Student: The target is archaeal elongation factor 1-beta: MNGMGRLITRVKIMPADIDVNLDALVEKVKGKMPDGVQVKRYSKEPIAFGINALLLDMVMDEDTADTDSLEEGLRSIDGVGEVEIVSMSRESARL

The starting binder is a nanobody: EVQLVESGGGLVQAGGSLRLSCVASGINLSRNSNAWYRQPPGNERDWVATILGRIAYYADSVKGRFTVSRDNAKNTLYLQMNSLEPEDTATYYCWDAKSKIWGQGTLVTVSS

Predicted structure:
């Protein structure tokens, strides 16, 4: 019916400690996301010498998006430290 | 039992300084991300500053005024707050990102 409207929420995740493997963390995040929330892509952003943050682009249904719940859920995951919502934009329906 | 205990809060006039401490027991802070958050009266808990390893970073609202540090031998996180403003009035919480444990908070009141 109205299934073409989606949000892309860009999230910055800081590691919980200096030993966190960010590639493994992404897989953990993917496994814990609720239905209707997907990790579209990720990248690593240098924040200091030898330390990177994880940038996630997450796709969510516009009607049910709840960034506070997303942020709190992400923060509870082992290896996740600080969570920041960087931006939100509407995903274009293409295809 | 794992605990984080904040201290050093109090009443201070605008322009003044305070140093907060957070003593950890039952965990070792040295390799973890440790952070200060604050909750102004009637508002949500906001991030203030984080130390991860030797790297410190700050919310824009406190850059240049606050300094986070950690003494690993004492297992203690600090927040040095200078040039305090009334908007800095909040309960300040320390947090350990690895264990997901919060302290109980220490109140800072900045009067104009």
């Amino acid at each position: 019916m109205n299934g073409m409207g989606r949000l892309i929420t860009r999230v910055k995740i800081m590691p919980a400690d200096i030993d966190v493997n960010l590639d493994a963390l992404v897989e953990k995040v993917k496994g814990k996301m609720p239905d209707g929330v997907q990790v579209k892509r990720y990248s690593k952003e240098p924040i200091a010498f030898g330390i990177n943050a994880l940038l996630l682009d997450m796709v969510m249904d516009e009607d049910t998006a709840d960034t506070d719940s997303l942020e709190e859920g992400l923060r509870s995951i082992d290896g996740v430290g600080e969570v920041e919502i960087v931006s939100m934009s509407r995903e274009s329906a293409r295809l | 039992e794992v605990q984080l205990v904040e201290s050093g809060g109090g009443l201070v006039q605008a322009g003044g300084s305070l140093r907060l401490s957070c003593v950890a027991s039952g965990i070792n802070l040295s390799r973890n991300s440790n952070a200060w958050y604050r909750q102004p009266p009637g508002n949500e808990r906001d991030w203030v500053a984080t130390i991860l390893g030797r790297i410190a970073y700050y919310a824009d609202s406190v850059k240049g005024r606050f300094t986070v540090s950690r003494d690993n031998a004492k297992n203690t996180l600090y927040l040095q707050m200078n040039s305090l403003e009334p908007e800095d009035t909040a309960t300040y919480y320390c947090w350990d990102a690895k264990s997901k444990i919060w302290g109980q908070g220490t109140l800072v009141t900045v009067s104009s």

How does it sit?

Tutor: All structures and binding effects here are computed, not measured. Numbering runs sequentially along each chain, without an antibody scheme.

In CDR1, Arg31 and Ser33 make backbone hydrogen bonds to target Ile18 and Ala16, and Arg31 forms a salt bridge with target Asp19. In CDR2, Leu52 lies against target Pro15, Asp17, Ile18 and Ile51. Binder Ser33, Thr50 and Tyr57 hydrogen-bond to target Glu82. In CDR3, Lys98 pairs with target Asp17, and Lys100 bonds to the target backbone at Arg75, Ile77 and Val80.

Student: Taking this as the parent sequence, does the S33D candidate bind worse?

Tutor: Yes, it is predicted to be worse. Ser33 rests on target Ala16 and bonds to Glu82, whereas Asp33 yields no reliable pose. A negative charge beside that glutamate is probably repelled.

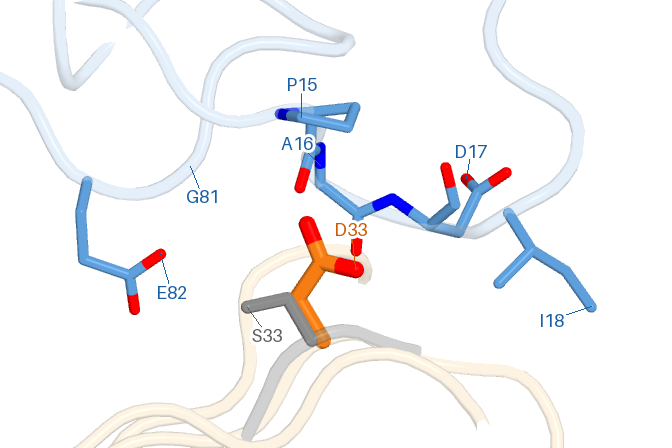
S33D overlaid on the parent's pose near target Ala16 and Glu82, with the old side chain gray, the new one orange and target residues blue. Only one of the repeated predictions is pictured each time, with dashes for its possible hydrogen bonds; the text follows the consensus of the predictions, so the two can differ.

Student: Does binding rise after Y57D?

Tutor: No, predicted binding stays flat. CDR2's Tyr57 touches target Met14 and Glu82, while Asp57 keeps no stable contact, and binder Ile55 picks up target Ile47. The tyrosine seems dispensable here, but the parent stays.

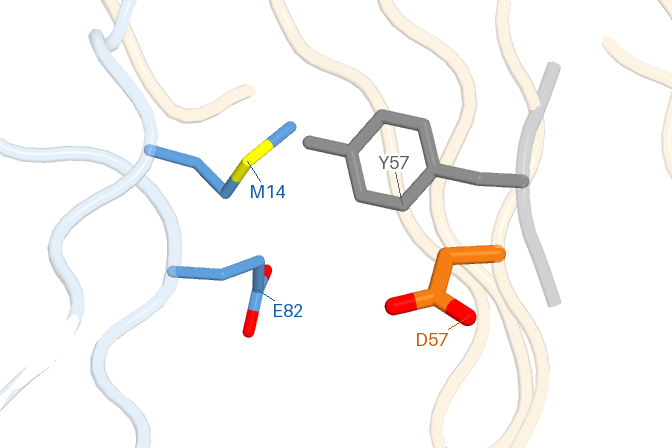
Y57D with target Met14 and Glu82.

Student: Is binding enhanced by S33G?

Tutor: No, it is predicted to diminish, and the placement becomes uncertain. Glycine removes the side chain that meets target Ala16 and Glu82, and it may also loosen CDR1.

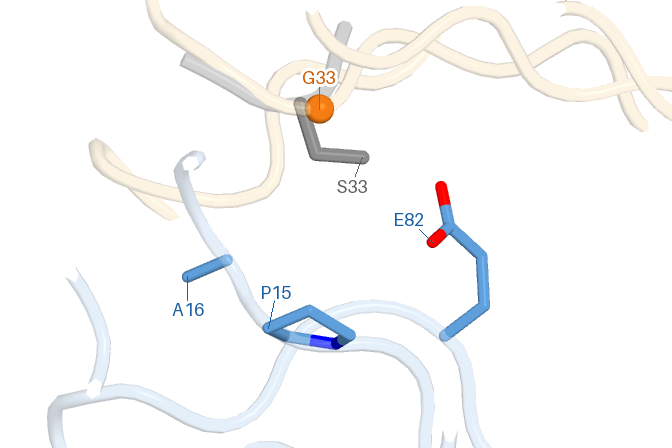
S33G with target Pro15, Ala16 and Glu82.

Student: Is the candidate with R54A and I55V worse than the parent?

Tutor: No, it is predicted to be better and becomes the parent sequence. In CDR2, neither Arg54 nor Ala54 holds the target steadily. Val55 keeps target Ala48 but gives up Ile51, and binder Thr50 loses its bond to target Glu82. These contacts don't explain the gain.

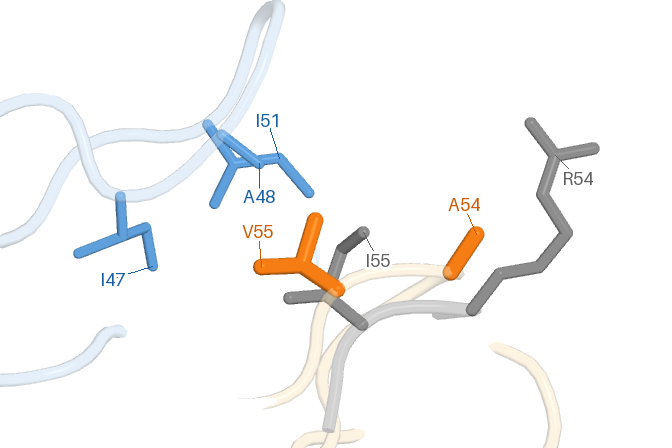
R54A and I55V with target Ile47, Ala48 and Ile51.

Student: Does binding rise after N32R, S33L, Y57M and W95R together?

Tutor: Yes, predicted binding rises, and all four carry forward. Leu33 keeps serine's backbone bond to target Ala16 and adds packing against Met14, Gly81 and Glu82, plausibly filling spare room. Arg32 lies against target Asp17, which asparagine only grazes, and Met57 retains target Met14. In CDR3, Arg95 replaces tryptophan's packing on target Arg75 and Gly81 with a hydrogen bond to the Gly81 backbone. No single mutation can take the credit.

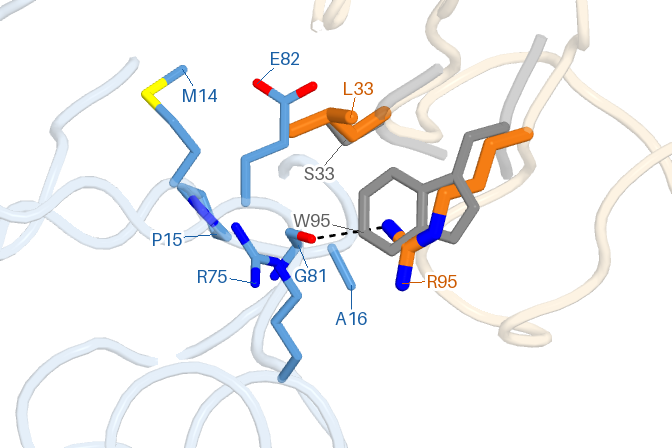
S33L and W95R with target Met14, Ala16, Arg75, Gly81 and Glu82.

Student: Do R32H and L52F enhance binding?

Tutor: No, modelled binding diminishes. His32 only brushes the target Asp17 that arginine rests on. Phe52 keeps leucine's partners and adds target Ile47, but binder Leu33 loses target Gly81. The ring may displace its neighbours, or the arginine may be missed.

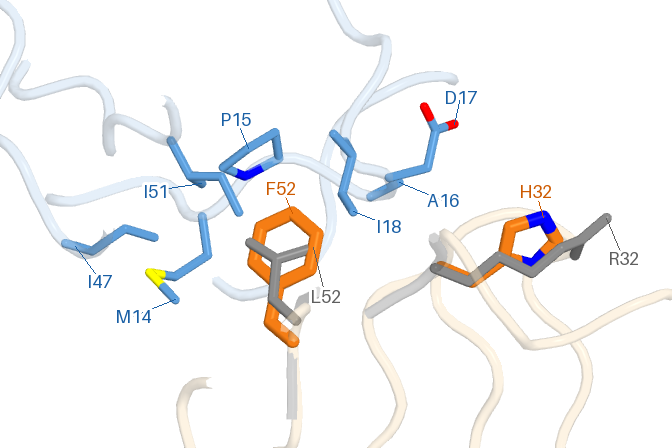
R32H and L52F with target Pro15, Asp17, Ile18, Ile47 and Ile51.

Student: Is a candidate with L52S, V55H, R95W and A97S worse than the parent?

Tutor: Yes, it is predicted to be far worse, with no dependable pose. Binder Leu52, Val55 and Ala97 all lie on largely nonpolar surface, which polar replacements probably suit poorly. Trp95 also lacks the side chain that bonds to target Gly81.

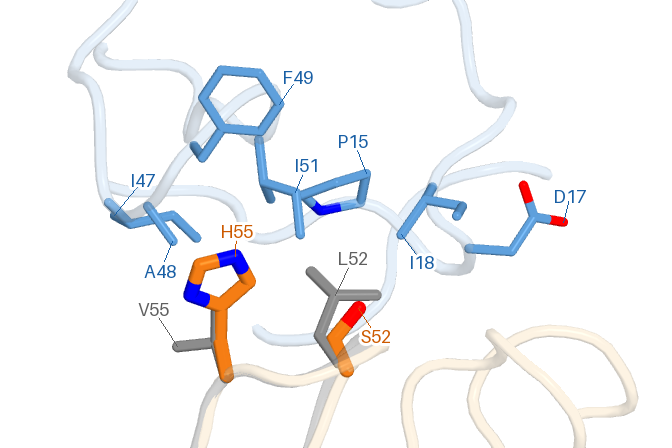
L52S and V55H overlaid on the parent's pose near target Pro15, Ile18, Ala48 and Ile51.

Student: Does binding rise after L33S and R95W?

Tutor: No, predicted binding falls sharply. Ser33 keeps target Ala16 but loses Met14, Gly81 and Glu82, while Trp95 touches target Gly81 without the hydrogen bond. Both are starting residues, so Leu33, Arg95 or their combination appears important to the parent.

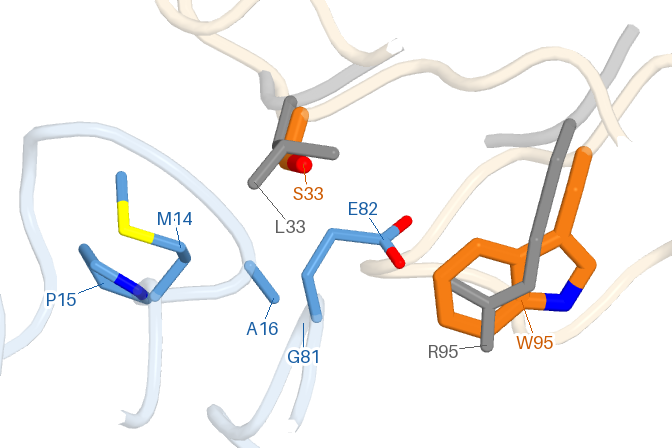
L33S and R95W with target Met14, Ala16, Gly81 and Glu82.

Student: Is binding enhanced by L33W?

Tutor: No, it is predicted to diminish greatly, and no clear pose emerges. Leucine fits among target Met14, Ala16, Gly81 and Glu82. Tryptophan is also hydrophobic, so its bulk is the likely problem.

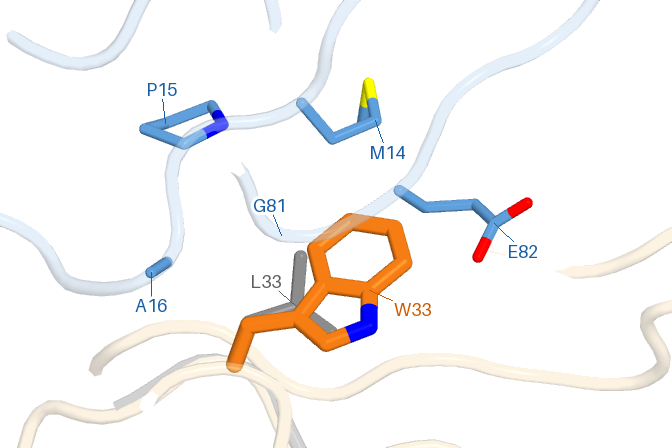
L33W with target Met14, Ala16, Gly81 and Glu82.

Student: Do A35K and V55Q make binding worse?

Tutor: Yes, far worse in the prediction. CDR1's Ala35 scarcely reaches target Glu82, whereas Lys35 forms a salt bridge with it and bonds to the Gly81 backbone. However, binder Leu33 and Tyr37 lose target Glu82, and Arg95 loses its bond to target Gly81. Gln55 also gives up valine's packing on target Ala48. The new salt bridge may simply displace existing contacts.

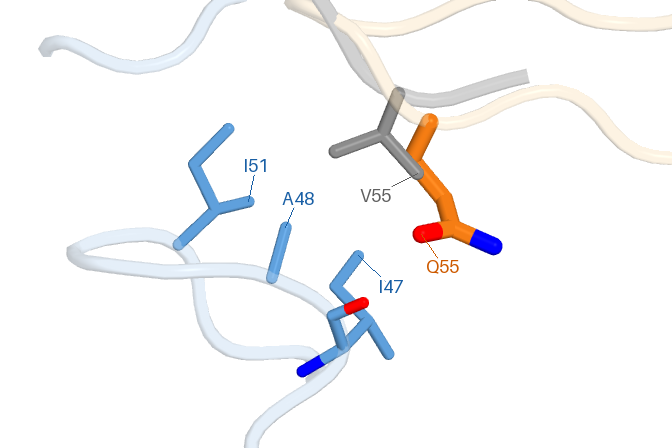
V55Q with target Ile47, Ala48 and Ile51.

Student: Does binding rise after L33H, T50D, L52F and A97V?

Tutor: No, predicted binding falls steeply, and the pose is unresolved. Asp50 would put a negative charge where threonine bonds to target Glu82. Rings replace both interface leucines, and Val97 adds bulk against target Ala16 and Gly81. Any of these could contribute.

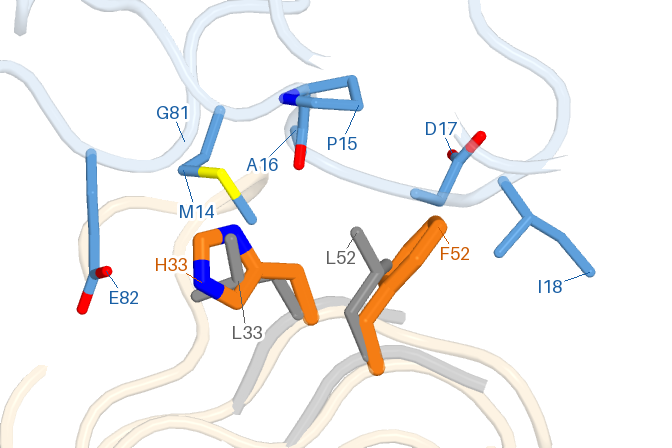
L33H and L52F overlaid on the parent's pose near target Met14, Ala16, Ile18 and Glu82.

Student: Do R31Y and V55I enhance binding?

Tutor: No, computed binding is greatly diminished. Tyr31 keeps the backbone bond and packing with target Ile18 but loses the Asp19 salt bridge. Ile55 adds target Ile47 to Ala48, while binder Leu52 loses target Ile51. The missing charge pair is a plausible cause, though it isn't isolated.

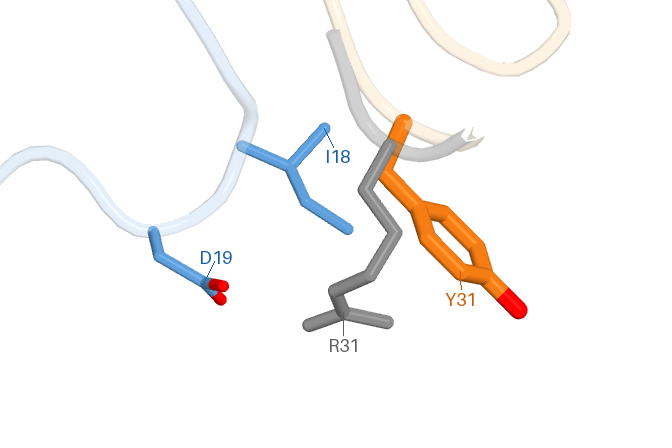
R31Y with target Ile18 and Asp19.

Student: Is the candidate with R32L, L33A, L52R and A97V worse than the parent?

Tutor: Yes, it is predicted to be much worse and has no trustworthy placement. Ala33 probably leaves a gap beside target Met14, and Arg52 brings charge toward target Ile18 and Ile51. Leu32 removes a positive charge near target Asp17, and Val97 may crowd target Ala16.

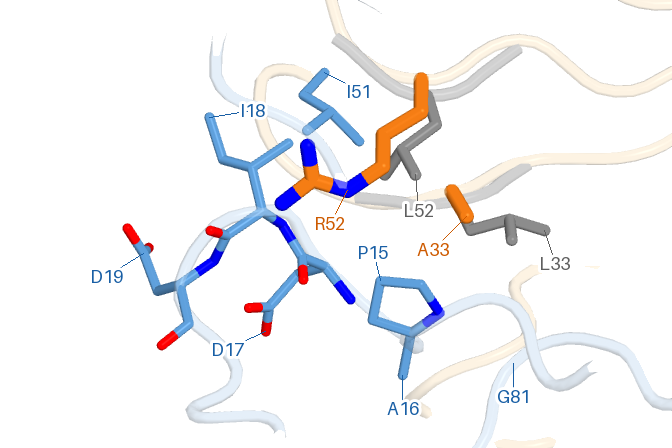
L33A and L52R overlaid on the parent's pose near target Ala16, Ile18, Ile51 and Gly81.

Student: Does binding rise after R32Y, L33Y, L52S and K98D?

Tutor: No, it is expected to fall a long way, with the pose left uncertain. Asp98 would turn a salt bridge with target Asp17 into repulsion, and Tyr32 removes another positive charge nearby. Tyr33 may be too large for leucine's space, and Ser52 too small and polar to cover target Ile18 and Ile51.

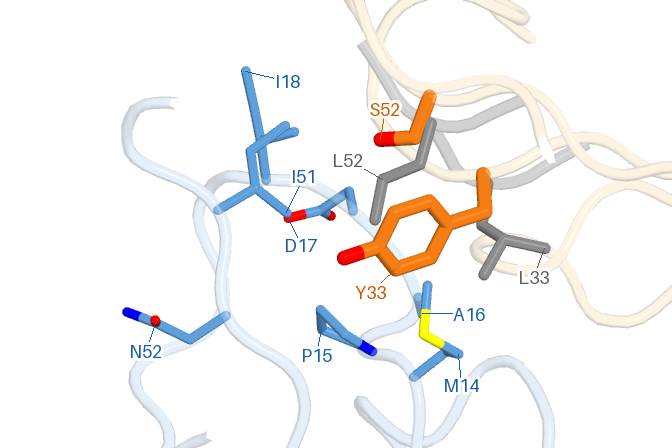
L33Y and L52S overlaid on the parent's pose near target Met14, Ala16, Ile18 and Ile51.

Student: Is binding enhanced by R32K, L33F, V55I and K100Y?

Tutor: No, predicted binding is far weaker, without a settled pose. Lys32 and Ile55 are chemically mild changes. The likelier suspects are Phe33, another ring at that position, and Tyr100, which cannot mimic lysine's bonds to the target backbone at Arg75, Ile77 and Val80.

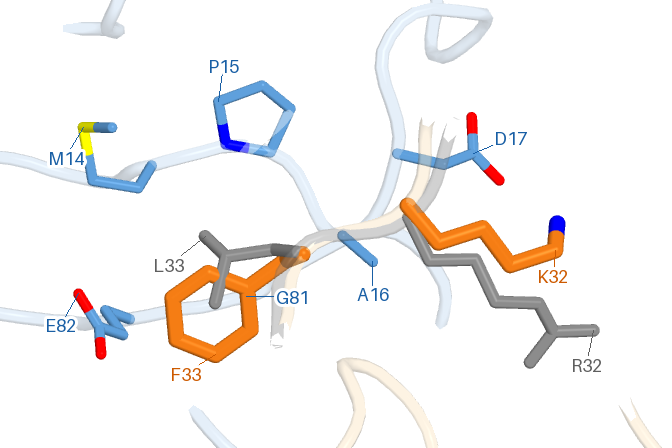
R32K and L33F overlaid on the parent's pose near target Met14, Ala16, Asp17 and Glu82.

Student: Is the candidate with L52D and A97M worse than the parent?

Tutor: Yes, the prediction is far worse and offers no credible pose. Asp52 would put an acid beside target Asp17 and remove hydrophobic cover from Ile18 and Ile51. Methionine may be too long for alanine's place against target Ala16 and Gly81.

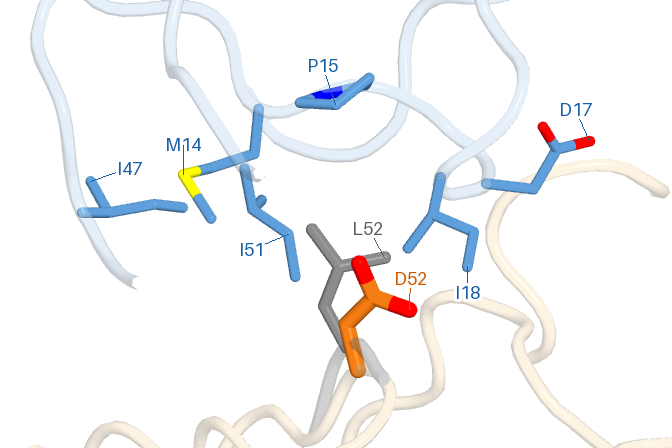
L52D overlaid on the parent's pose near target Pro15, Asp17, Ile18 and Ile51.

Student: Does binding rise after V55L?

Tutor: Yes, predicted binding rises, and this becomes the parent sequence. Valine touches target Ala48, whereas leucine reaches Ile47 and Ile51, and binder Ala54 now rests on target Phe49. Isoleucine, equally large, appears at 55 in poorer designs, so leucine's shape may matter, although those designs differ elsewhere too.

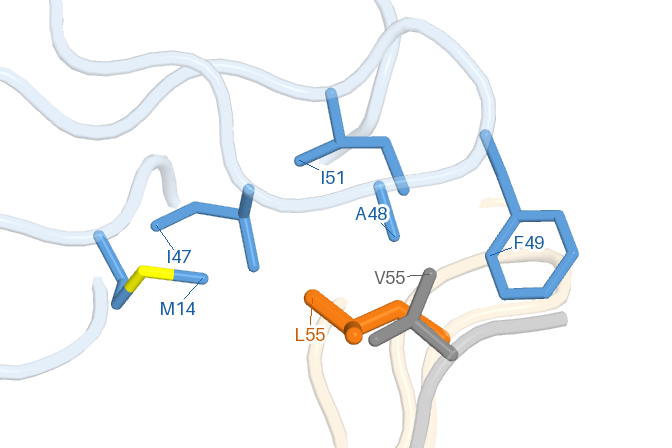
V55L with target Ile47, Ala48, Phe49 and Ile51.

Student: Do R32A and L52P enhance binding?

Tutor: No, modelled binding is much diminished, and the placement is doubtful. Arg32 only skims target Ala16 and Asp17 in this parent, so suspicion falls more on Pro52, which removes leucine's reach and may bend CDR2.

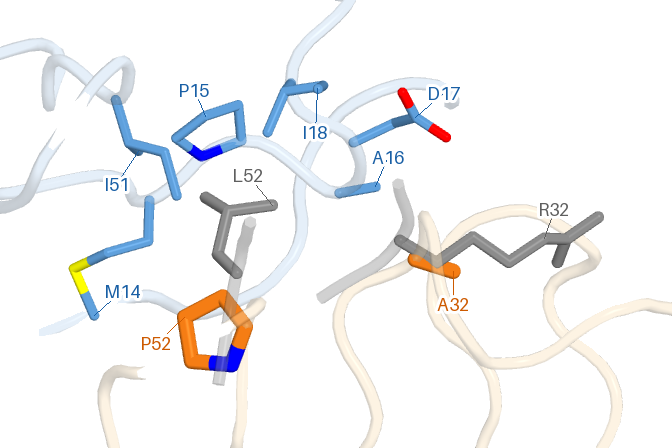
R32A and L52P with target Pro15, Ala16, Asp17, Ile18 and Ile51.

Student: Is a candidate with T50V, L52G, A54L and R95F worse than the parent?

Tutor: Yes, it is predicted to be far worse, with no firm pose. Val50 and Phe95 lack the groups that bond to target Glu82 and Gly81. Gly52 removes leucine's packing, and Leu54 may crowd target Phe49. Their effects cannot be separated.

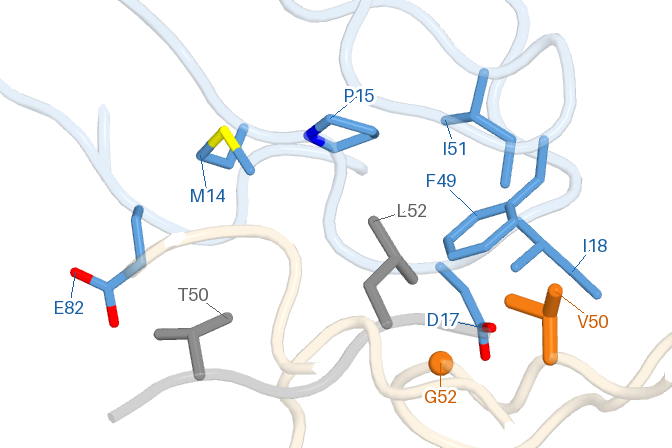
T50V and L52G with target Pro15, Ile18, Ile51 and Glu82.

Student: Which design is best overall?

Tutor: The V55L candidate, which has a confident modelled interface and is predicted to bind far better than the start. Relative to the start, it carries N32R, S33L, R54A, I55L, Y57M and W95R.

Its sequence is: EVQLVESGGGLVQAGGSLRLSCVASGINLSRRLNAWYRQPPGNERDWVATILGALAMYADSVKGRFTVSRDNAKNTLYLQMNSLEPEDTATYYCRDAKSKIWGQGTLVTVSS

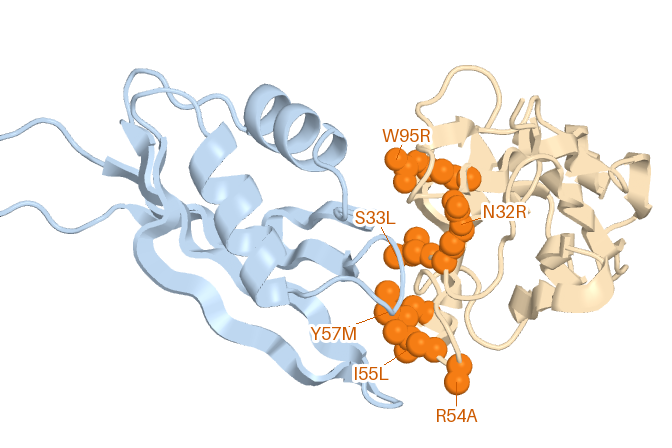
The whole final complex, with the target pale blue, the binder pale orange and side chains that differ from the start as orange spheres.

Student: What does this target want from a binder?

Tutor: The predictions favor medium-sized aliphatic side chains at the centre: Leu33 against target Met14, Ala16 and Glu82, Leu52 against target Pro15, Ile18 and Ile51, and Leu55 against target Ile47 and Ile51. Small alanines at 54 and 97 accompany them, while position 57 appears more tolerant.

Around that centre, they favor positive and hydrogen-bonding side chains. Binder Arg31 and Lys98 pair with target Asp19 and Asp17, Thr50 bonds to target Glu82, and Arg95 and Lys100 bond to the target backbone. Binder residues 31 and 33 also make backbone bonds to target Ile18 and Ala16.

They disfavor aspartate, glycine or tryptophan at 33. The evidence from combined mutations is less certain, but it argues against replacing Leu52, putting polar residues at 55, enlarging Ala97, or placing acids opposite target Asp17 and Glu82.